# Reading a minibinder's interface with a response regulator

The starting design is a 65-residue minibinder whose two helices lie against a response regulator from Natrialbaceae.

Target, possibly one domain of the protein: MADDERTHTVTGSHQRTIVVADDEPLYADAHSRMLADRYDVKTVYSGAAALEAVDDSVDVLLVDRRMPSLSGDELLETLAERGATCRTIVVSAIDPSTDALEVKTDGYLTKPVTQRQLADCIERVLE

Starting design: SEAEVQRMSVSAIVDPLFEQQRLQEAVRSGEITGEEAEAARRRMRELHRMINAIIRAFQAYRRAQ

In silico complex, binder last:
Amino acid sequence: MADDERTHTVTGSHQRTIVVADDEPLYADAHSRMLADRYDVKTVYSGAAALEAVDDSVDVLLVDRRMPSLSGDELLETLAERGATCRTIVVSAIDPSTDALEVKTDGYLTKPVTQRQLADCIERVLE
Amino acid sequence: SEAEVQRMSVSAIVDPLFEQQRLQEAVRSGEITGEEAEAARRRMRELHRMINAIIRAFQAYRRAQ
Repeated sequence: MADDERTHTVTGSHQRTIVVADDEPLYADAHSRMLADRYDVKTVYSGAAALEAVDDSVDVLLVDRRMPSLSGDELLETLAERGATCRTIVVSAIDPSTDALEVKTDGYLTKPVTQRQLADCIERVLE
Repeated sequence: SEAEVQRMSVSAIVDPLFEQQRLQEAVRSGEITGEEAEAARRRMRELHRMINAIIRAFQAYRRAQ
């Protein structure tokens, strides 16, 4: 049988890149696990690591407000000053009605959050 | 190892989070109402307390290492 050479073009799938930032590693890992079947997820455990992780390839940053050293509020302020283009979602135990966030964010979720809440918010801010 | 304890602890909070999701959906869709919806809300508060307890236990474990 003569050899049959085939060229296969791999159809690329578009997958959004999400950074999950939370200094409580169980929350960071749980949120990342709940998103991993749908998104390309990078998990970081501090504001400083988040600042290094966010670049032009990141579509959404999920960030906790209370992290030691560099808080989520300070991280968001710094990213805005740098002209970062990713969408931002705060995921926090803090109710925004009782401790207002002074920096702009595209979404705000109050812990505990479910996979559906995370995914719905991500898709909403990316519309 | 700490990594193994962390992985197991994450699994222990993910399961209650999926149970919470199922309960939230049942209440929101109207599948359960009245007394059943009130019971579901009590269960969701219990799941929230369970998740917080697991997180605090892991934090204590890390401090003891």

Every structure here is computed, and every effect comes from comparing modelled interfaces rather than from measurement.

The binder's first helix runs along the target's L26, D29, A30, R33 and M34, then reaches target T114, Q115 and R116. Its second helix meets target E24 through Y27, plus P112. Substitutions always refer to the binder, and each candidate is compared with the current lead, initially the starting design.

## V10A/T33V

Q: How does V10A/T33V compare with the starting design?

A: It ranks far lower. V10, in the first helix, originally rests against target L26, D29 and A30, while T33 sits in a loop without steady target contact. Alanine offers less nonpolar surface, but the candidate cannot be placed reliably, so the cause stays open.

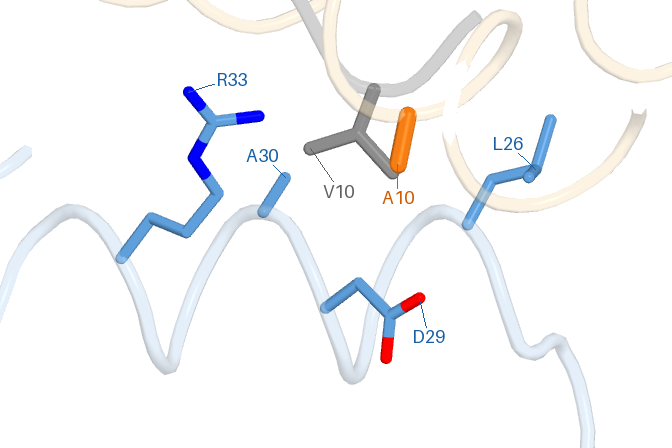
V10A beside target L26, D29, A30 and R33, with the old side chain gray, the new one orange and target residues blue. Throughout, dashed lines are the polar contacts of just the one model drawn; only those that persist from model to model count as bonds in the text.

## V14A/L17T/F58L

Q: What is the predicted effect of V14A/L17T/F58L?

A: Strongly negative, with no dependable placement. In the current lead, V14 meets target A30, L17 meets target M34, and F58, in the second helix, covers target P25 and L26. Shrinking all three plausibly removes too much hydrophobic surface.

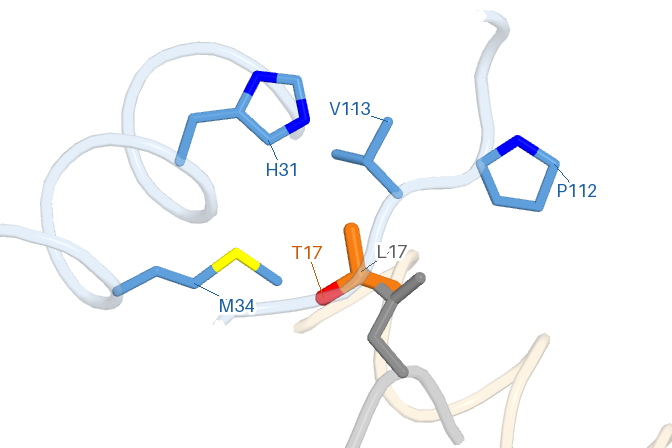
L17T with target H31, M34, P112 and V113.

## F18Y/L23N/E36R

Q: Where does F18Y/L23N/E36R rank?

A: Higher, and it becomes the current lead. Y18 keeps phenylalanine's contacts with target M34 and Q115, adding a hydroxyl that may suit this partly polar spot. Binder Q20 now reaches target T114. Positions 23 and 36 make no steady contact before or after, and no substitution can be credited alone.

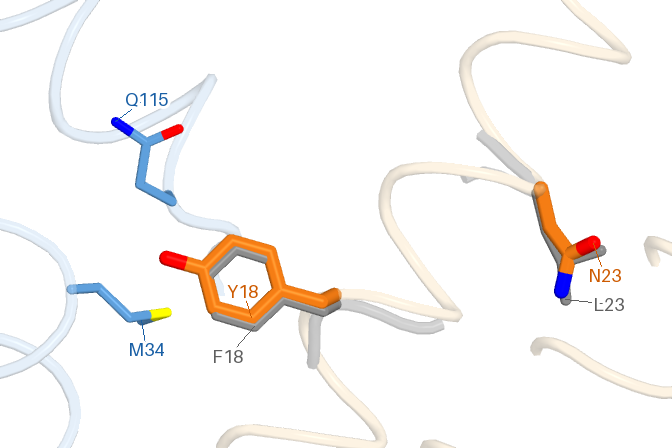
F18Y and L23N with target M34 and Q115.

## Q20Y/N23L

Q: What does Q20Y/N23L do?

A: It is predicted to be beneficial and is carried forward. Q20 touches only target T114, whereas Y20 spans target P112 as well. Aromatic rings often sit well against proline, a plausible source of the gain. Position 23 simultaneously returns to leucine, still without steady target contact.

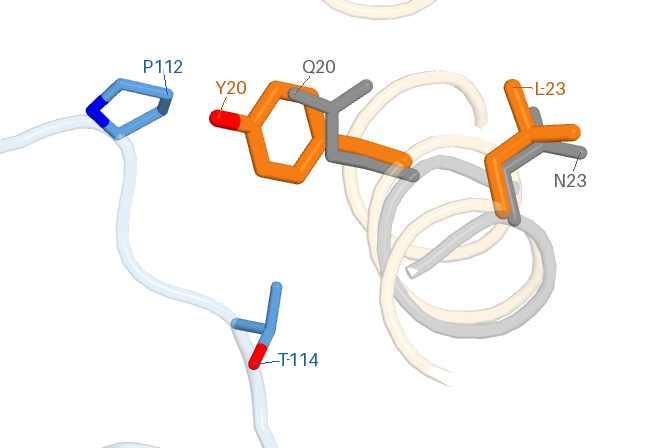
Q20Y and N23L with target P112 and T114.

## V10A/R28L

Q: How does V10A/R28L fare?

A: It is a much poorer predicted binder. V10 nestles among target L26, D29, A30 and R33, which alanine only grazes. Neither side chain at 28 holds a steady contact. Binder I13 gains target Y27 and binder R62 forms a salt bridge with target E24, yet these do not compensate.

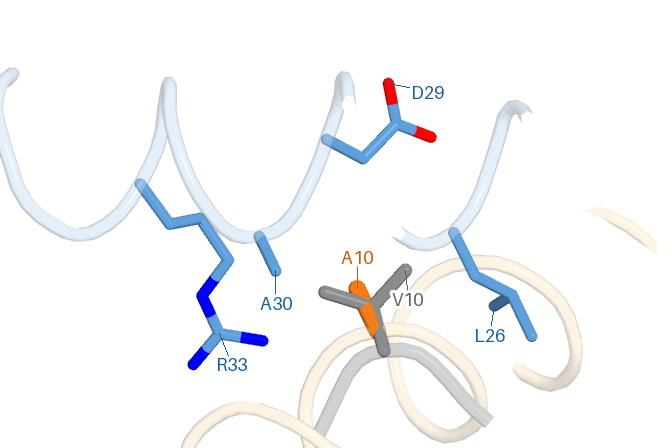
V10A with target L26, D29, A30 and R33.

## V10A/L23N

Q: What is the predicted effect of V10A/L23N?

A: Negative. Of valine's partners, A10 retains only target D29, and position 23 stays off the interface. The same I13 and R62 contacts appear. Lost contact at 10 could contribute, but so could asparagine, which favors a helix less than leucine does.

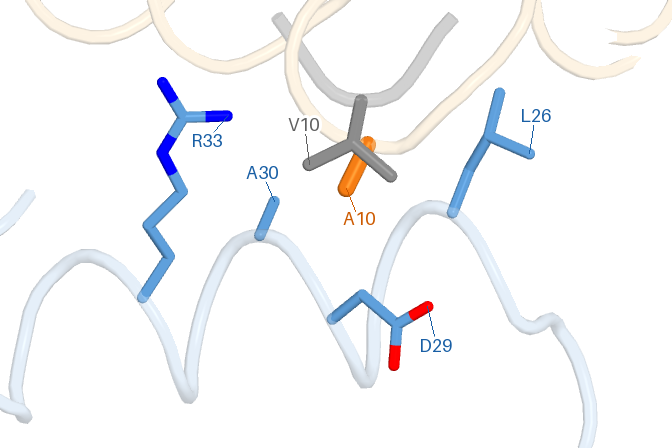
V10A amid target L26, D29, A30 and R33.

## Q6V/Q21T/I55L

Q: How does Q6V/Q21T/I55L rank?

A: Far lower, and its position on the target is uncertain. In the current lead, Q6 hydrogen-bonds to target D29, Q21 bonds to the backbone of target Q115 and R116, and I55 lies against target E24, L26 and Y27. Valine's side chain cannot hydrogen-bond, threonine may be too short, and leucine branches differently. Any could matter.

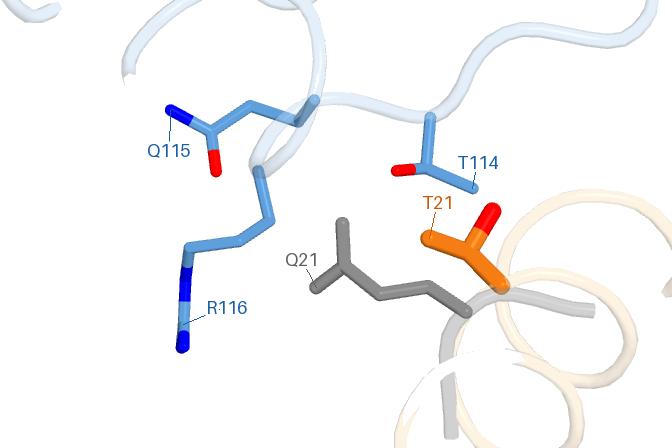
Q21T, laid onto the earlier design's pose, with target T114, Q115 and R116.

## E25A/F58Y

Q: What follows from E25A/F58Y?

A: The pair is predicted to be strongly deleterious. E25's salt bridge with target R116 dwindles to a faint alanine contact. Y58 still covers target P25 and L26, and binder R62 gains target P25. The missing charge pair is the likelier cause, though the added hydroxyl is not cleared.

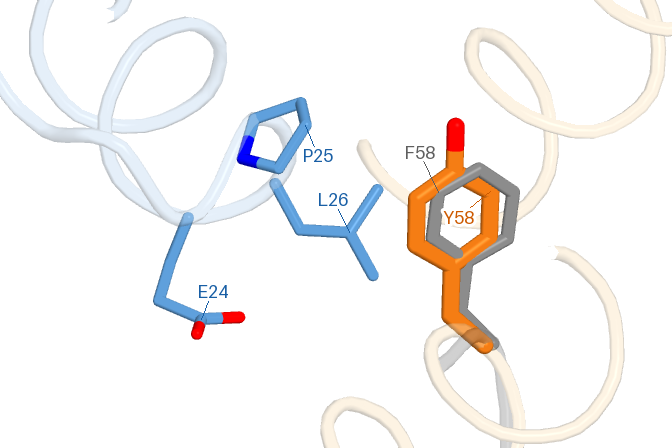
F58Y with target E24, P25 and L26.

## Y18F/H48Q

Q: How does Y18F/H48Q compare?

A: It ranks lower. F18 keeps target Q115 but loses target M34, while glutamine, like histidine, touches target P112 from the second helix. Phenylalanine reaches M34 in the starting design, so the missing hydroxyl is an incomplete explanation. Losing histidine's ring against proline may also count.

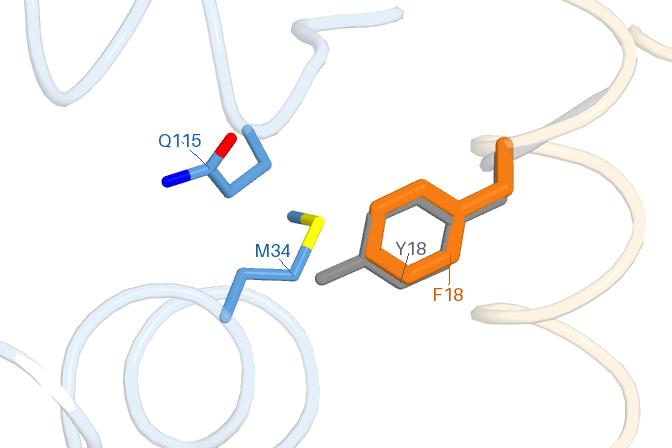
Y18F with target M34 and Q115.

## Q6M/I55M

Q: What is the predicted effect of Q6M/I55M?

A: It is negative. M6 lies against target P25, L26 and D29 but gives up the hydrogen bond to D29. M55 keeps isoleucine's partners, and binder V14 and R62 gain target M34 and P25, respectively. The lost bond, or methionine's flexibility, may outweigh the extra contact.

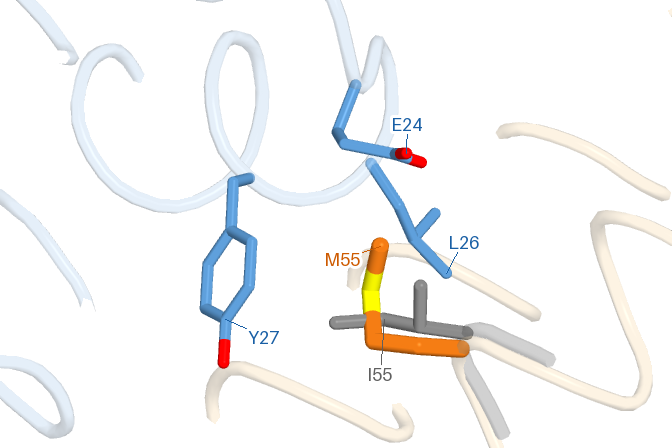
I55M with target E24, L26 and Y27.

## Y20A/Q21M

Q: How does Y20A/Q21M fare?

A: It is a far poorer predicted binder, without a reliable placement. Alanine removes the ring covering target P112 and T114, and methionine lacks the amide that bonds to the backbone of target Q115 and R116. Together they probably loosen this end of the interface.

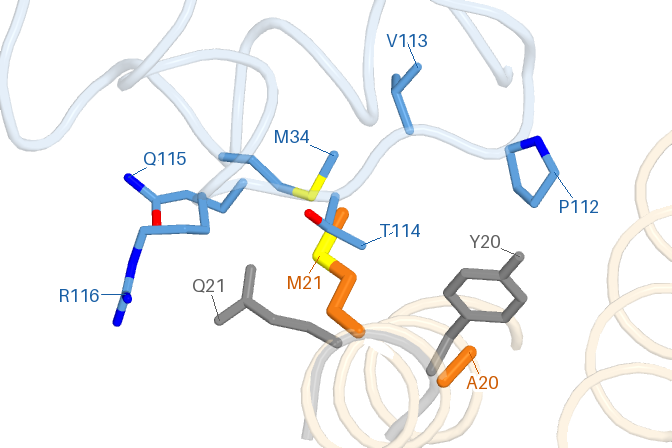
Q21M and Y20A, laid onto the earlier design's pose, with target M34 and P112 through R116.

## L17I/Y18M/Q59A

Q: Where does L17I/Y18M/Q59A rank?

A: Much lower. I17 preserves contact with target M34, but M18 loses that residue and only brushes target Q115. A59 drops the hydrogen bond to target E24, and binder Q21 no longer rests against target R116. The losses at 18 and 59 are both plausible causes.

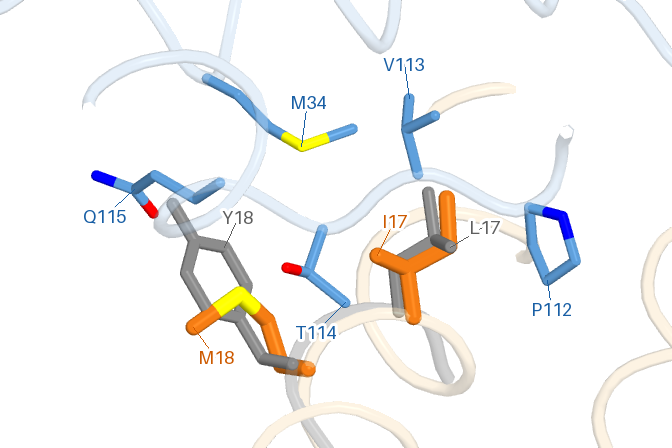
L17I and Y18M with target M34 and P112 through Q115.

## V10A/P16K

Q: What does V10A/P16K do?

A: Its predicted effect is positive, making it the current lead. A10 only skims valine's partners, target L26, D29, A30 and R33, while binder V14 gains target M34. Position 16 has no steady contact either way, but replacing a mid-helix proline may let the first helix settle better. That inference is not tested alone, though V10A's earlier pairings all rank lower. Evidently valine is dispensable in this setting.

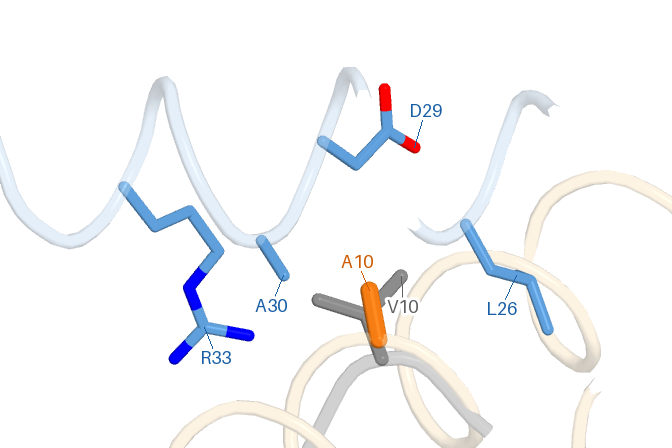
V10A next to target L26, D29, A30 and R33.

## Q6L/E25I

Q: How does Q6L/E25I compare?

A: It is predicted to be strongly deleterious, and the binder sits differently. Q6's hydrogen bond to target D29 and its contacts with target P25 and L26 give way to a glancing touch on target R33. I25 loses the salt bridge with target R116. These polar links may help hold the helix in register.

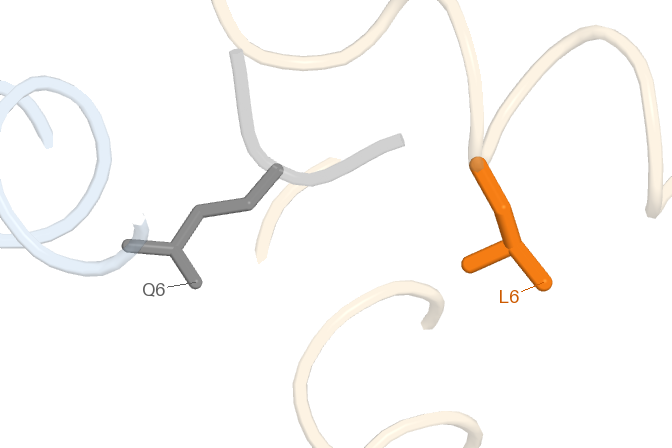
Q6L, with the old binder laid onto the new pose and no target residue close enough to draw.

## E25R/H48N/I51P

Q: What is the predicted effect of E25R/H48N/I51P?

A: Sharply negative, with no trustworthy placement. Arginine would put a like charge near target R116, asparagine replaces the ring against target P112, and proline replaces an isoleucine touching target Y27. Charge repulsion and a disrupted second helix are both reasonable suspects.

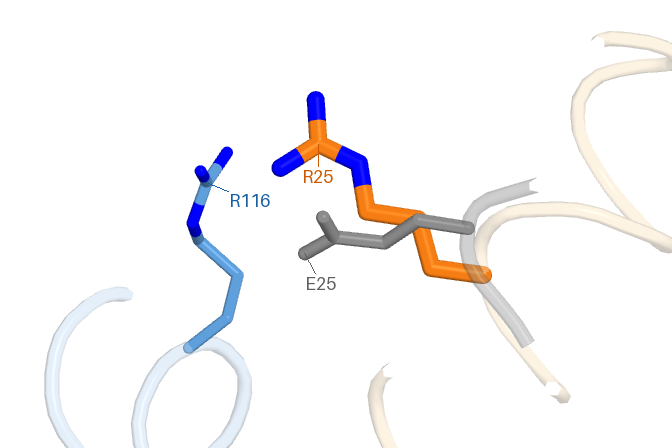
E25R, laid onto the earlier design's pose, with target R116.

## S11R/Q21R

Q: How does S11R/Q21R rank?

A: Far lower, and the model cannot settle its position. In the current lead, S11 hydrogen-bonds to target R33, and Q21 to target T114 and the backbone of Q115 and R116. Both substitutions bring bulk and positive charge toward a target arginine, probably an unfavorable match.

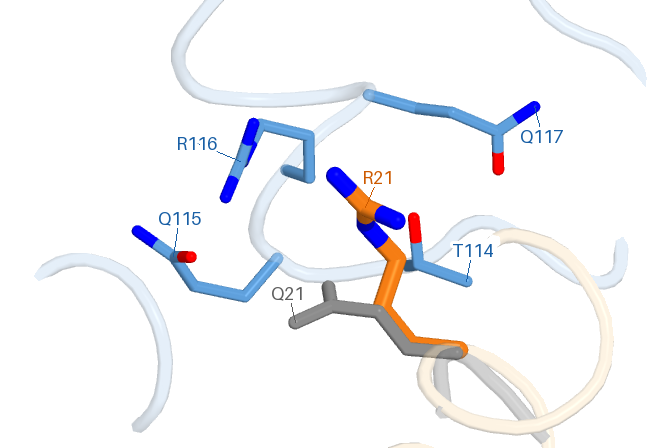
Q21R, laid onto the earlier design's pose, with target T114 through Q117.

## Q24L/I54Q

Q: What follows from Q24L/I54Q?

A: It is predicted to be roughly neutral, and the current lead stays. Before and after, position 24 only brushes target T114 and Q117, and position 54 target L26. Binder Q21 stops resting against target R116, with little apparent cost. These rim positions seem tolerant of changed polarity.

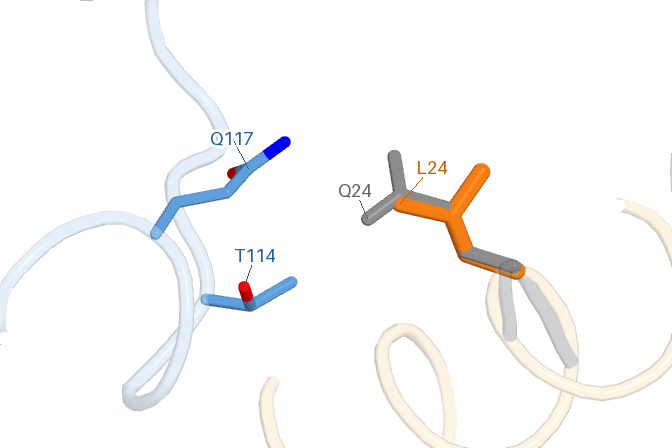
Q24L with target T114 and Q117.

## The final design

The overall best carries V10A/P16K/F18Y/Q20Y/E36R. It ranks far higher than the starting design, and its interface is predicted with confidence.

Final design: SEAEVQRMSASAIVDKLYEYQRLQEAVRSGEITGERAEAARRRMRELHRMINAIIRAFQAYRRAQ

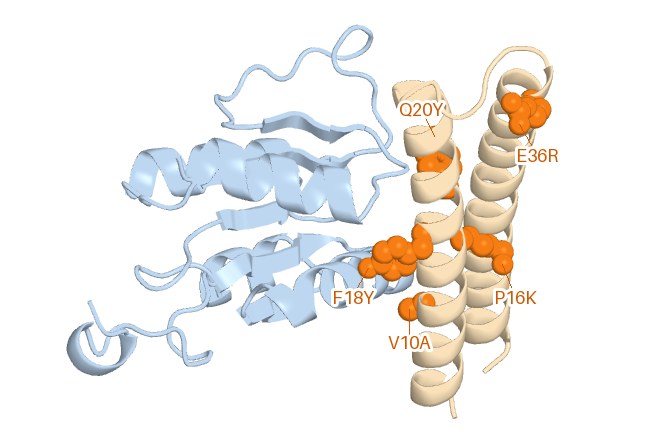
The final complex, with the target pale blue, the binder pale orange and side chains that differ from the start as orange spheres.

## What this target wants

Because substitutions come in groups, each preference is an inference. The predictions favor a nonpolar core, with binder I13, V14 and L17 over target L26, A30 and M34, and binder I51, I55 and F58 over target P25, L26 and Y27. They also favor rings: binder Y18 against target M34 and Q115, and binder Y20 and H48 beside target P112.

Around that core, they favor matched polar partners. Binder Q6 bonds to target D29, binder S11 to target R33, and binder Q59 to target E24. Binder Q21 bonds to the backbone of target Q115 and R116, while E25 pairs with R116's charge. Every candidate replacing Q6, Q21 or E25 ranks lower.

The predictions disfavor shrinking several core side chains together, trading these polar links for nonpolar contact, placing arginine opposite target R33 or R116, and probably proline within either helix. Binder positions 24 and 54 appear flexible in their needs, while alanine at 10 is favored only in the company of K16.